Substitutions in a nanobody against a Hyphomicrobiales carrier domain-containing protein

The starting design was a nanobody modelled against a carrier domain-containing protein from Hyphomicrobiales. It sat with all three complementarity-determining regions (CDRs) on a largely helical face of the target and an adjoining loop. All structures and binding outcomes described here were computed rather than measured.

Target sequence: MPSPSDILSHCRERLAAIVETDASAIADDASFASLGLDSAMAVHFVLEIEEWLGIELYPSVTEDYPTLQTFSAYAASLKA

Starting design: EVQLLESGGGEVQPGGSLRLSCAASGFTFGDHAVVWYRQAPGKQREWVSTIYRNGSTDYAESVKGRFTISRDNAKNTLYLQMSSLRAEDTAVYYCAKMRRGLRGSAGLGEESYYWGQGTLVTVKP

Modelled complex:
């Protein structure tokens, strides 16, 4: 079972790959919009995390939880 | 063993309609989101629409109001109802399912998905 910190770390790595930047350059509280995450990228990211964790996410979840910190906490809460 | 097989493509006049189907096997269809992509000649694959496991849907802005994604979990089939078709909708349409892989590629990498062979939609000028 991945821990909340494992979920944050994995989300960081996947987000970095999707937006083509270094994971170390992404602040936990930077908005996905400020990182250049457009609609297609956001759907792709959400599908990766949903498939990895076996959780149920929804359209626009990255608008409701718009940072690594808030999104990963939400995903962790669904895994519990 | 994941297999995706698209069908329903063809030639259509502008303003016309088509329904695409994707027969899926090799996974528990109802437990996963499934996706339509398309690729026009000389262009990168472009996301079209996603239907999530709970039945909620997302669409690219370019197709909102004209395309409807749906699924029939009893038949393991994904659909795309296309209407008000335009010349710029001409493309090969692919259904896709996200892989549970250890590595992803940068951006919206093709290695992240299982793909079908595609079905060609041609909207006549």
């Amino acid at each position: 079972m991945p821990s909340p910190s494992d979920i944050l770390s994995h989300c960081r790595e996947r987000l970095a790959a999707i937006v083509e930047t270094d994971a170390s350059a992404i602040a936990d509280d930077a908005s996905f919009a400020s990182l250049g995450l457009d609609s297609a990228m956001a759907v792709h990211f959400v599908l990766e995390i949903e498939e990895w964790l076996g959780i149920e996410l929804y359209p626009s979840v990255t608008e409701d939880y718009p940072t690594l910190q808030t999104f990963s906490a939400y995903a962790a809460s669904l895994k519990a | 063993e994941v297999q995706l097989l698209e069908s329903g493509g063809g030639e259509v006049q502008p303003g016309g309609s088509l329904r695409l189907s994707c027969a899926a096997s090799g996974f528990t269809f109802g437990d996963h989101a499934v996706v339509w992509y398309r690729q026009a000649p000389g262009k990168q694959r472009e996301w079209v629409s996603t239907i999530y496991r709970n039945g909620s849907t997302d669409y690219a802005e370019s197709v909102k109001g004209r395309f409807t994604i749906s699924r029939d979990n009893a038949k393991n089939t994904l659909y795309l109802q296309m209407s008000s078709l335009r010349a710029e909708d001409t493309a090969v349409y692919y259904c896709a399912k996200m892989r549970r892989g250890l590595r992803g590629s940068a951006g919206l990498g093709e290695e992240s998905y299982y793909w079908g062979q595609g079905t060609l939609v041609t909207v006549k000028p």

Residues are numbered sequentially along each chain, not by an antibody scheme. The binder's W47, T50 and Y52 covered a nonpolar stretch formed by target A40, V43, L47, Y58 and P59. In CDR3, binder M98, L108 and Y113 gathered around target H44. Target E51 took a hydrogen bond from binder H32 and formed a salt bridge with binder K97.

The first mutant changed T to Q at position 50 in CDR2, where the threonine rested on target V43 and L47. Under this substitution, predicted affinity moved sharply downward. The mutant could not be placed reliably on the target, so its contacts were unknown. A longer, polar glutamine probably fitted poorly where a compact side chain had met nonpolar surface.

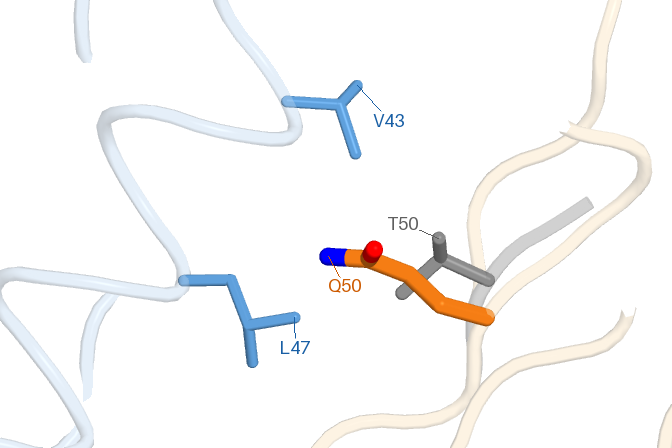
T to Q at binder position 50 beside target V43 and L47, with the old side chain in gray, the new one in orange and target residues in blue. The close-ups each come from a single predicted structure, whose polar contacts are dashed; only those that persist from model to model count as bonds in the text.

The second mutant changed G to L at position 104 in CDR3, where the glycine only grazed target R14. With leucine installed, the nanobody was predicted to be a far inferior binder. No dependable complex emerged. Glycine permits backbone shapes that other residues resist, so leucine may have distorted the loop or simply lacked room.

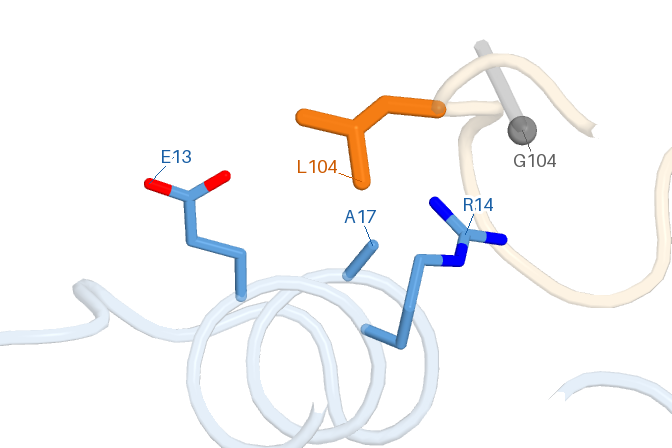
G to L at binder position 104, with target E13, R14 and A17.

Next came M to W at position 98 in CDR3. The methionine lay against target H44, L47, E48 and E51. Through this substitution, computed affinity fell steeply. The binding arrangement became uncertain, plausibly because a rigid indole could not follow the helix surface as flexible methionine had.

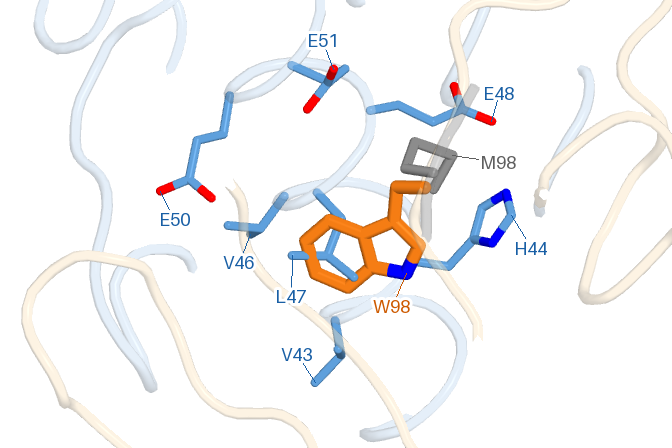
M to W at binder position 98, laid onto the earlier design's pose, with target residues including H44, L47, E48 and E51.

Another CDR3 mutant changed S to L at position 112, where the serine made only marginal contact with target H44 and E48. Under this substitution, modelled affinity dropped a long way. There was no reliable structure to inspect, and the serine's sparse contacts did not explain so large a loss.

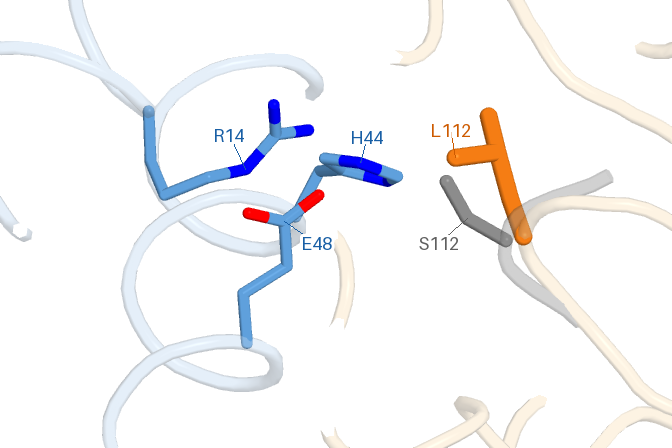
S to L at binder position 112, laid onto the earlier design's pose, with target R14, H44 and E48.

The neighbouring substitution was Y to E at position 113. The tyrosine both leaned on target H44 and hydrogen-bonded to it. With glutamate installed, the nanobody was expected to bind much more weakly, and its position on the target was left unresolved. Glutamate removed the aromatic surface and brought negative charge toward an acidic helix, either of which could have been responsible.

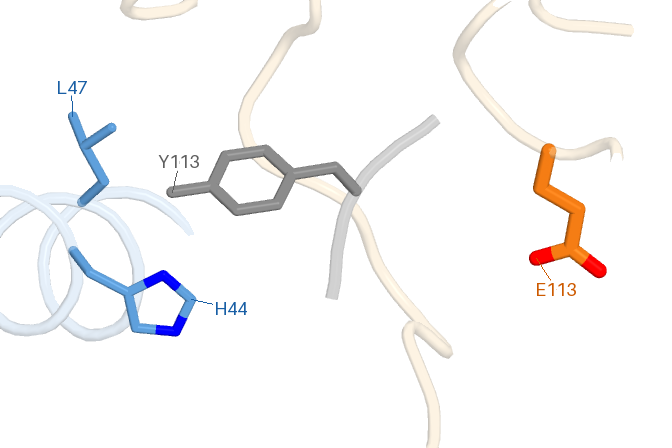
Y to E at binder position 113, laid onto the earlier design's pose, with target H44 and L47.

In CDR2, N to E at position 54 replaced an asparagine that brushed target E56 and L57. Through this substitution, predicted affinity fell markedly. No trustworthy placement was found, although repulsion between the new carboxylate and target E56 was a reasonable explanation. The starting design remained the best design so far.

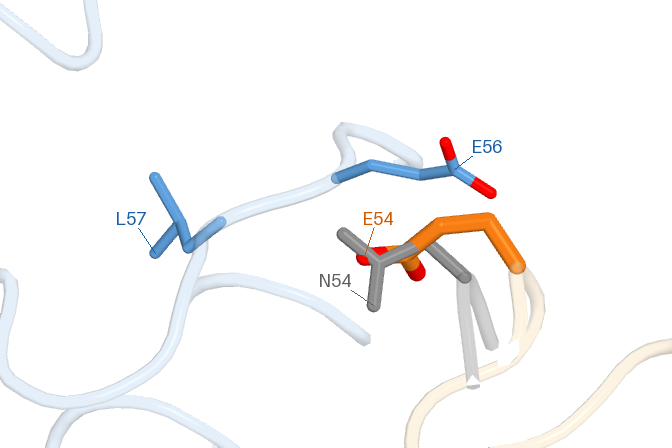
N to E at binder position 54, with target E56 and L57.

The next mutant changed Y to F at position 52 in CDR2, where the tyrosine lay against target L47, Y58 and P59. Under this substitution, predicted affinity moved upward, and the mutant became the best design so far. Phenylalanine kept those contacts and added target V46 and L57. Elsewhere, binder W47 reached target S39 and binder D58 reached target V43. Burying a hydroxyl without a hydrogen-bond partner is costly, so removing it probably let the ring settle further into this nonpolar patch. F52 was carried forward.

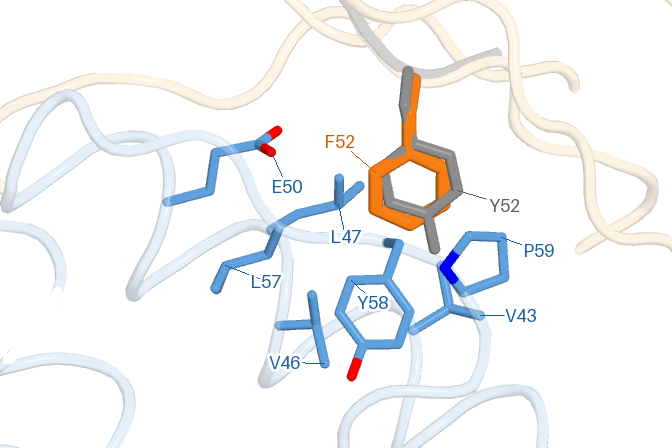
Y to F at binder position 52, with target residues including V46, L47, L57, Y58 and P59.

On that background, M to R at position 98 replaced the methionine lying across target H44, L47, E48 and E51. With arginine installed, the nanobody was predicted to be much poorer than the best design so far. It yielded no convincing complex. The nearby target glutamates might have seemed natural partners for a positive charge, but the result suggested that methionine's nonpolar fit mattered more.

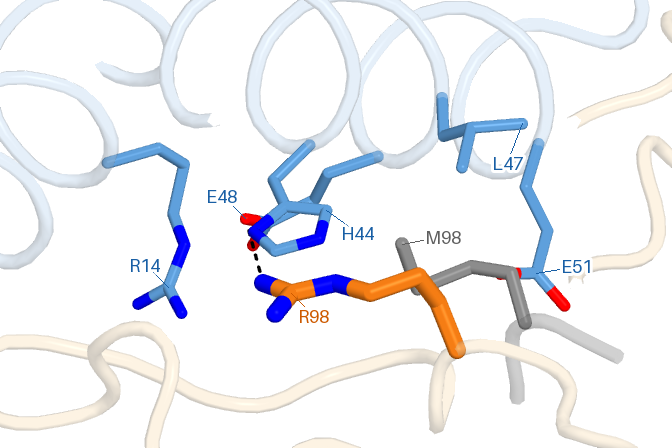
M to R at binder position 98, with target R14, H44, L47, E48 and E51.

The following mutant changed L to H at position 108 in CDR3, where the leucine touched target A40, M41 and H44. Through this substitution, computed affinity held about steady. Histidine kept the contact with target H44 and exchanged the others for I18. The backbone of binder G107 hydrogen-bonded to target R14 instead of A17, and binder W47 lost target S39. Gains and losses apparently balanced, and L108 was retained.

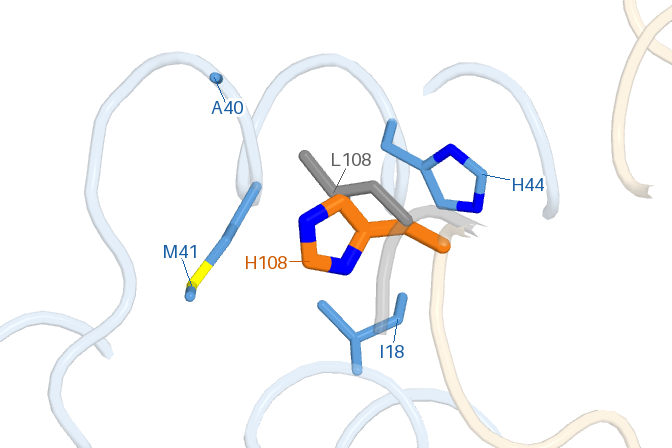
L to H at binder position 108, with target I18, A40, M41 and H44.

Then came M to D at position 98, again removing the methionine from target H44, L47, E48 and E51. Under this substitution, expected affinity moved far downward. The complex could not be modelled with confidence. Aspartate may have repelled the target glutamates, but with tryptophan and arginine also faring badly, the likelier common cause was loss of a slender, nonpolar side chain.

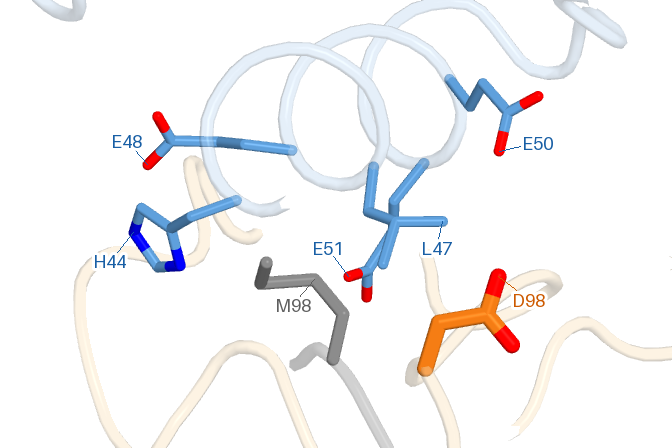
M to D at binder position 98, with target H44, L47, E48, E50 and E51.

In CDR1, H to V at position 32 replaced the histidine that hydrogen-bonded to target E51. With valine installed, the nanobody was computed to be a much weaker binder. Valine scarcely reached E51. Binder R53 gained contact with target E50 and a hydrogen bond to the backbone of target I55, while binder D58 lost target V43. The new contacts apparently could not make up for the bond to E51, which a valine side chain cannot form.

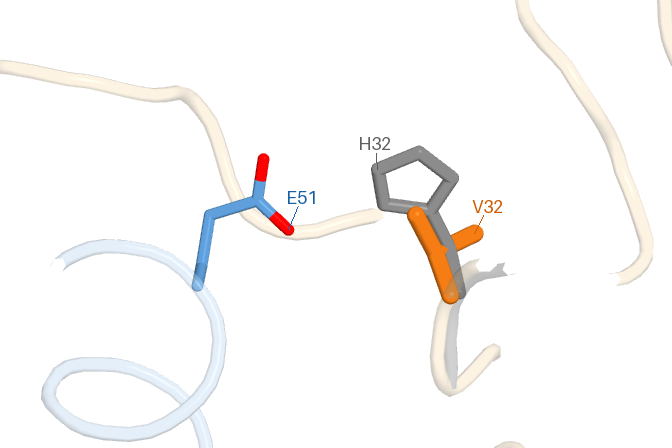
H to V at binder position 32, with target E51.

Also in CDR1, V to S at position 35 altered a residue at the fringe of target L47. Through this substitution, predicted affinity stayed roughly level, and the best design so far was unchanged. Serine touched L47 just as lightly. The salt bridge between binder K97 and target E51 disappeared, suggesting that this pairing was not essential here.

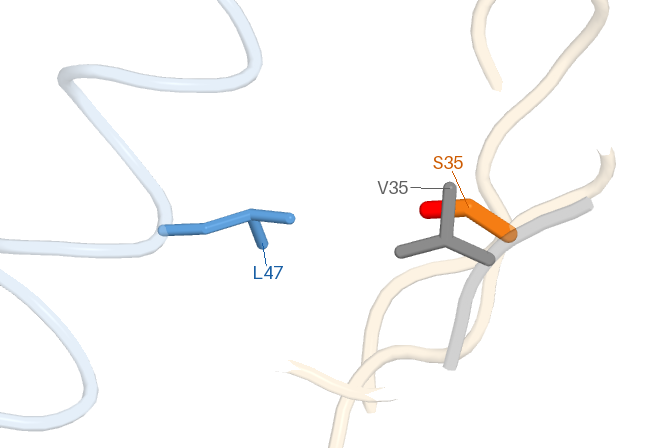
V to S at binder position 35, with target L47.

The substitution of M to W at position 98 was then repeated with F52 present, the methionine still spanning target H44, L47, E48 and E51. Under this substitution, modelled affinity again fell sharply, and no reliable arrangement was obtained. The added packing in CDR2 seemingly did nothing to accommodate a bulky ring in CDR3.

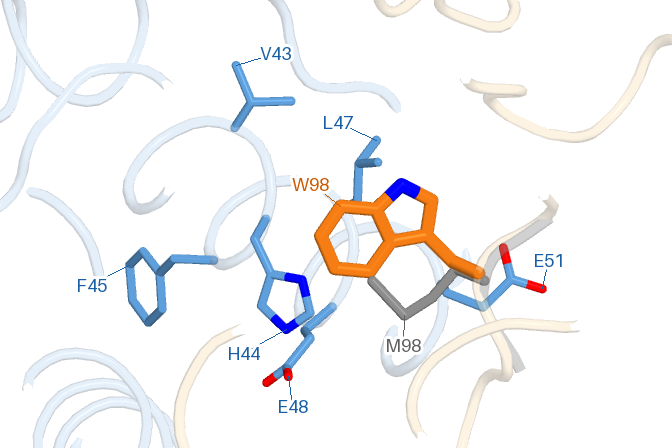
M to W at binder position 98, laid onto the earlier design's pose, with target residues including H44, F45, L47, E48 and E51.

The next mutant changed R to S at position 53 in CDR2, where the arginine lay along target E56. With serine installed, the nanobody was predicted to be a far inferior binder. Serine hardly touched E56. In CDR3, binder G107 lost its backbone hydrogen bond with target A17, and binder L108 lost target A40. Arginine's reach and positive charge probably suited the acidic surroundings, even though no salt bridge had been modelled.

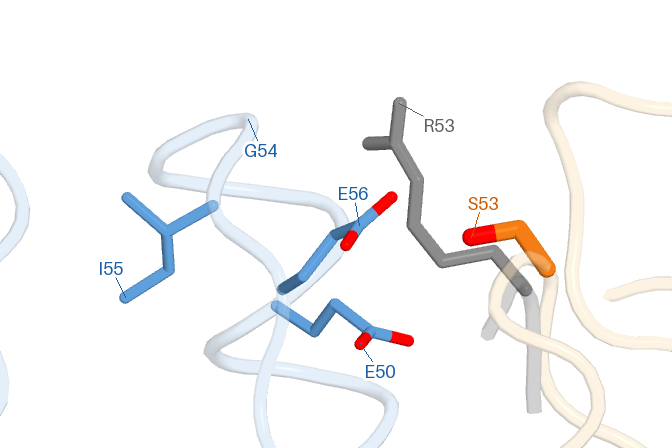
R to S at binder position 53, with target E50, G54, I55 and E56.

Further along CDR2, D to S at position 58 replaced an aspartate resting on target V43 and P59. Through this substitution, predicted affinity rose, and the mutant became the best design so far. Serine kept only the contact with P59. Binder A33 now met target L47 and the backbone of binder G107 hydrogen-bonded to target H44, while binder W47 lost target S39 and binder L108 lost target A40. A small neutral residue was probably easier to hold against nonpolar surface than a carboxylate, though the shifts elsewhere may have contributed. S58 was carried forward with F52.

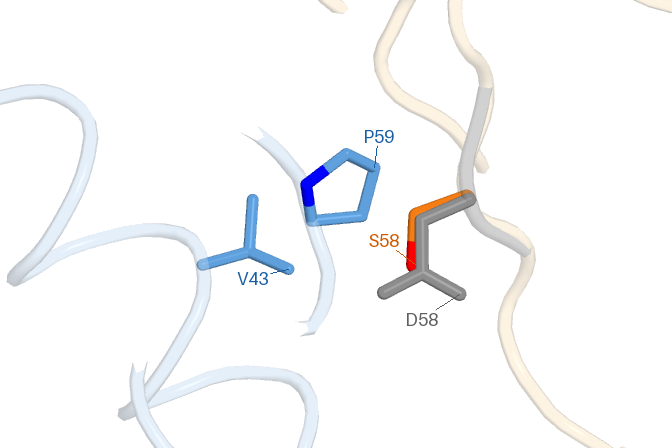
D to S at binder position 58, with target V43 and P59.

On this background, R to W at position 53 replaced the arginine lying against target E56. Under this substitution, computed affinity moved steeply downward. The mutant had no well-defined position on the target. Together with the serine result, this suggested that bulk alone could not stand in for a flexible, positively charged side chain.

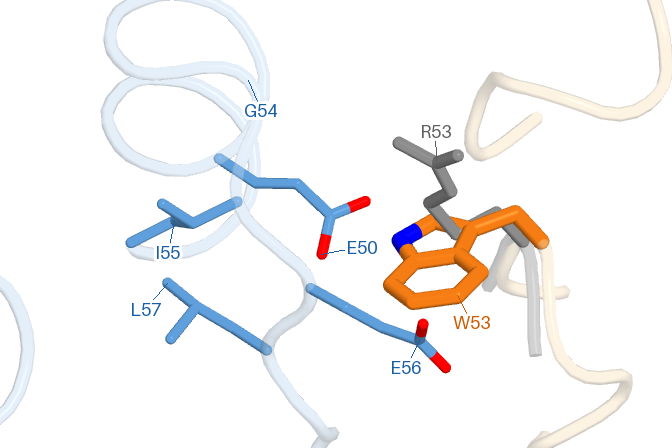
R to W at binder position 53, laid onto the earlier design's pose, with target E50, G54, I55, E56 and L57.

The best design overall combined Y to F at position 52 with D to S at position 58. It was predicted to bind far better than the starting design, although confidence in its modelled interface was only moderate.

Final design: EVQLLESGGGEVQPGGSLRLSCAASGFTFGDHAVVWYRQAPGKQREWVSTIFRNGSTSYAESVKGRFTISRDNAKNTLYLQMSSLRAEDTAVYYCAKMRRGLRGSAGLGEESYYWGQGTLVTVKP

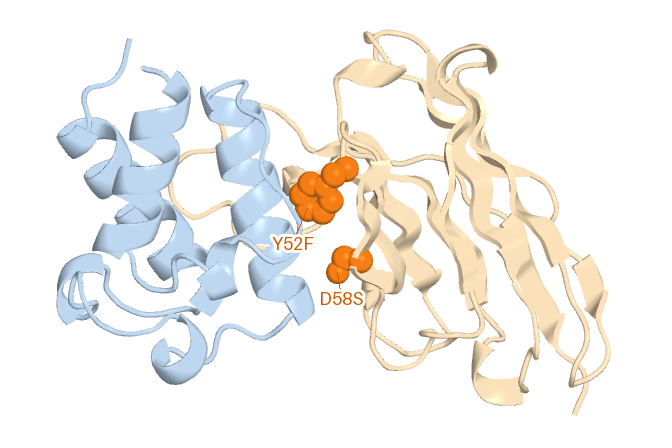
The whole final complex, with the target in pale blue, the binder in pale orange and the side chains that differ from the start as orange spheres.

For this target, the predictions favored a binder that met the nonpolar patch around target V43, V46, L47, L57 and P59 with uncharged, well-fitting side chains: compact threonine at binder position 50, phenylalanine at 52 and small serine at 58. Against the helix bearing target H44, they favored flexible methionine at binder position 98 and tyrosine at 113. The target's acidic residues were best met by a hydrogen-bonding histidine at binder position 32, facing E51, and a long, positive arginine at 53, facing E56.

Binder positions 35 and 108 each tolerated the one polar replacement tried. The predictions disfavored glutamate at binder positions 54 and 113, glutamine at 50, a bulky or charged residue at 98, and leucine in place of the small residues at 104 and 112, where light contact with the target had not meant freedom to substitute.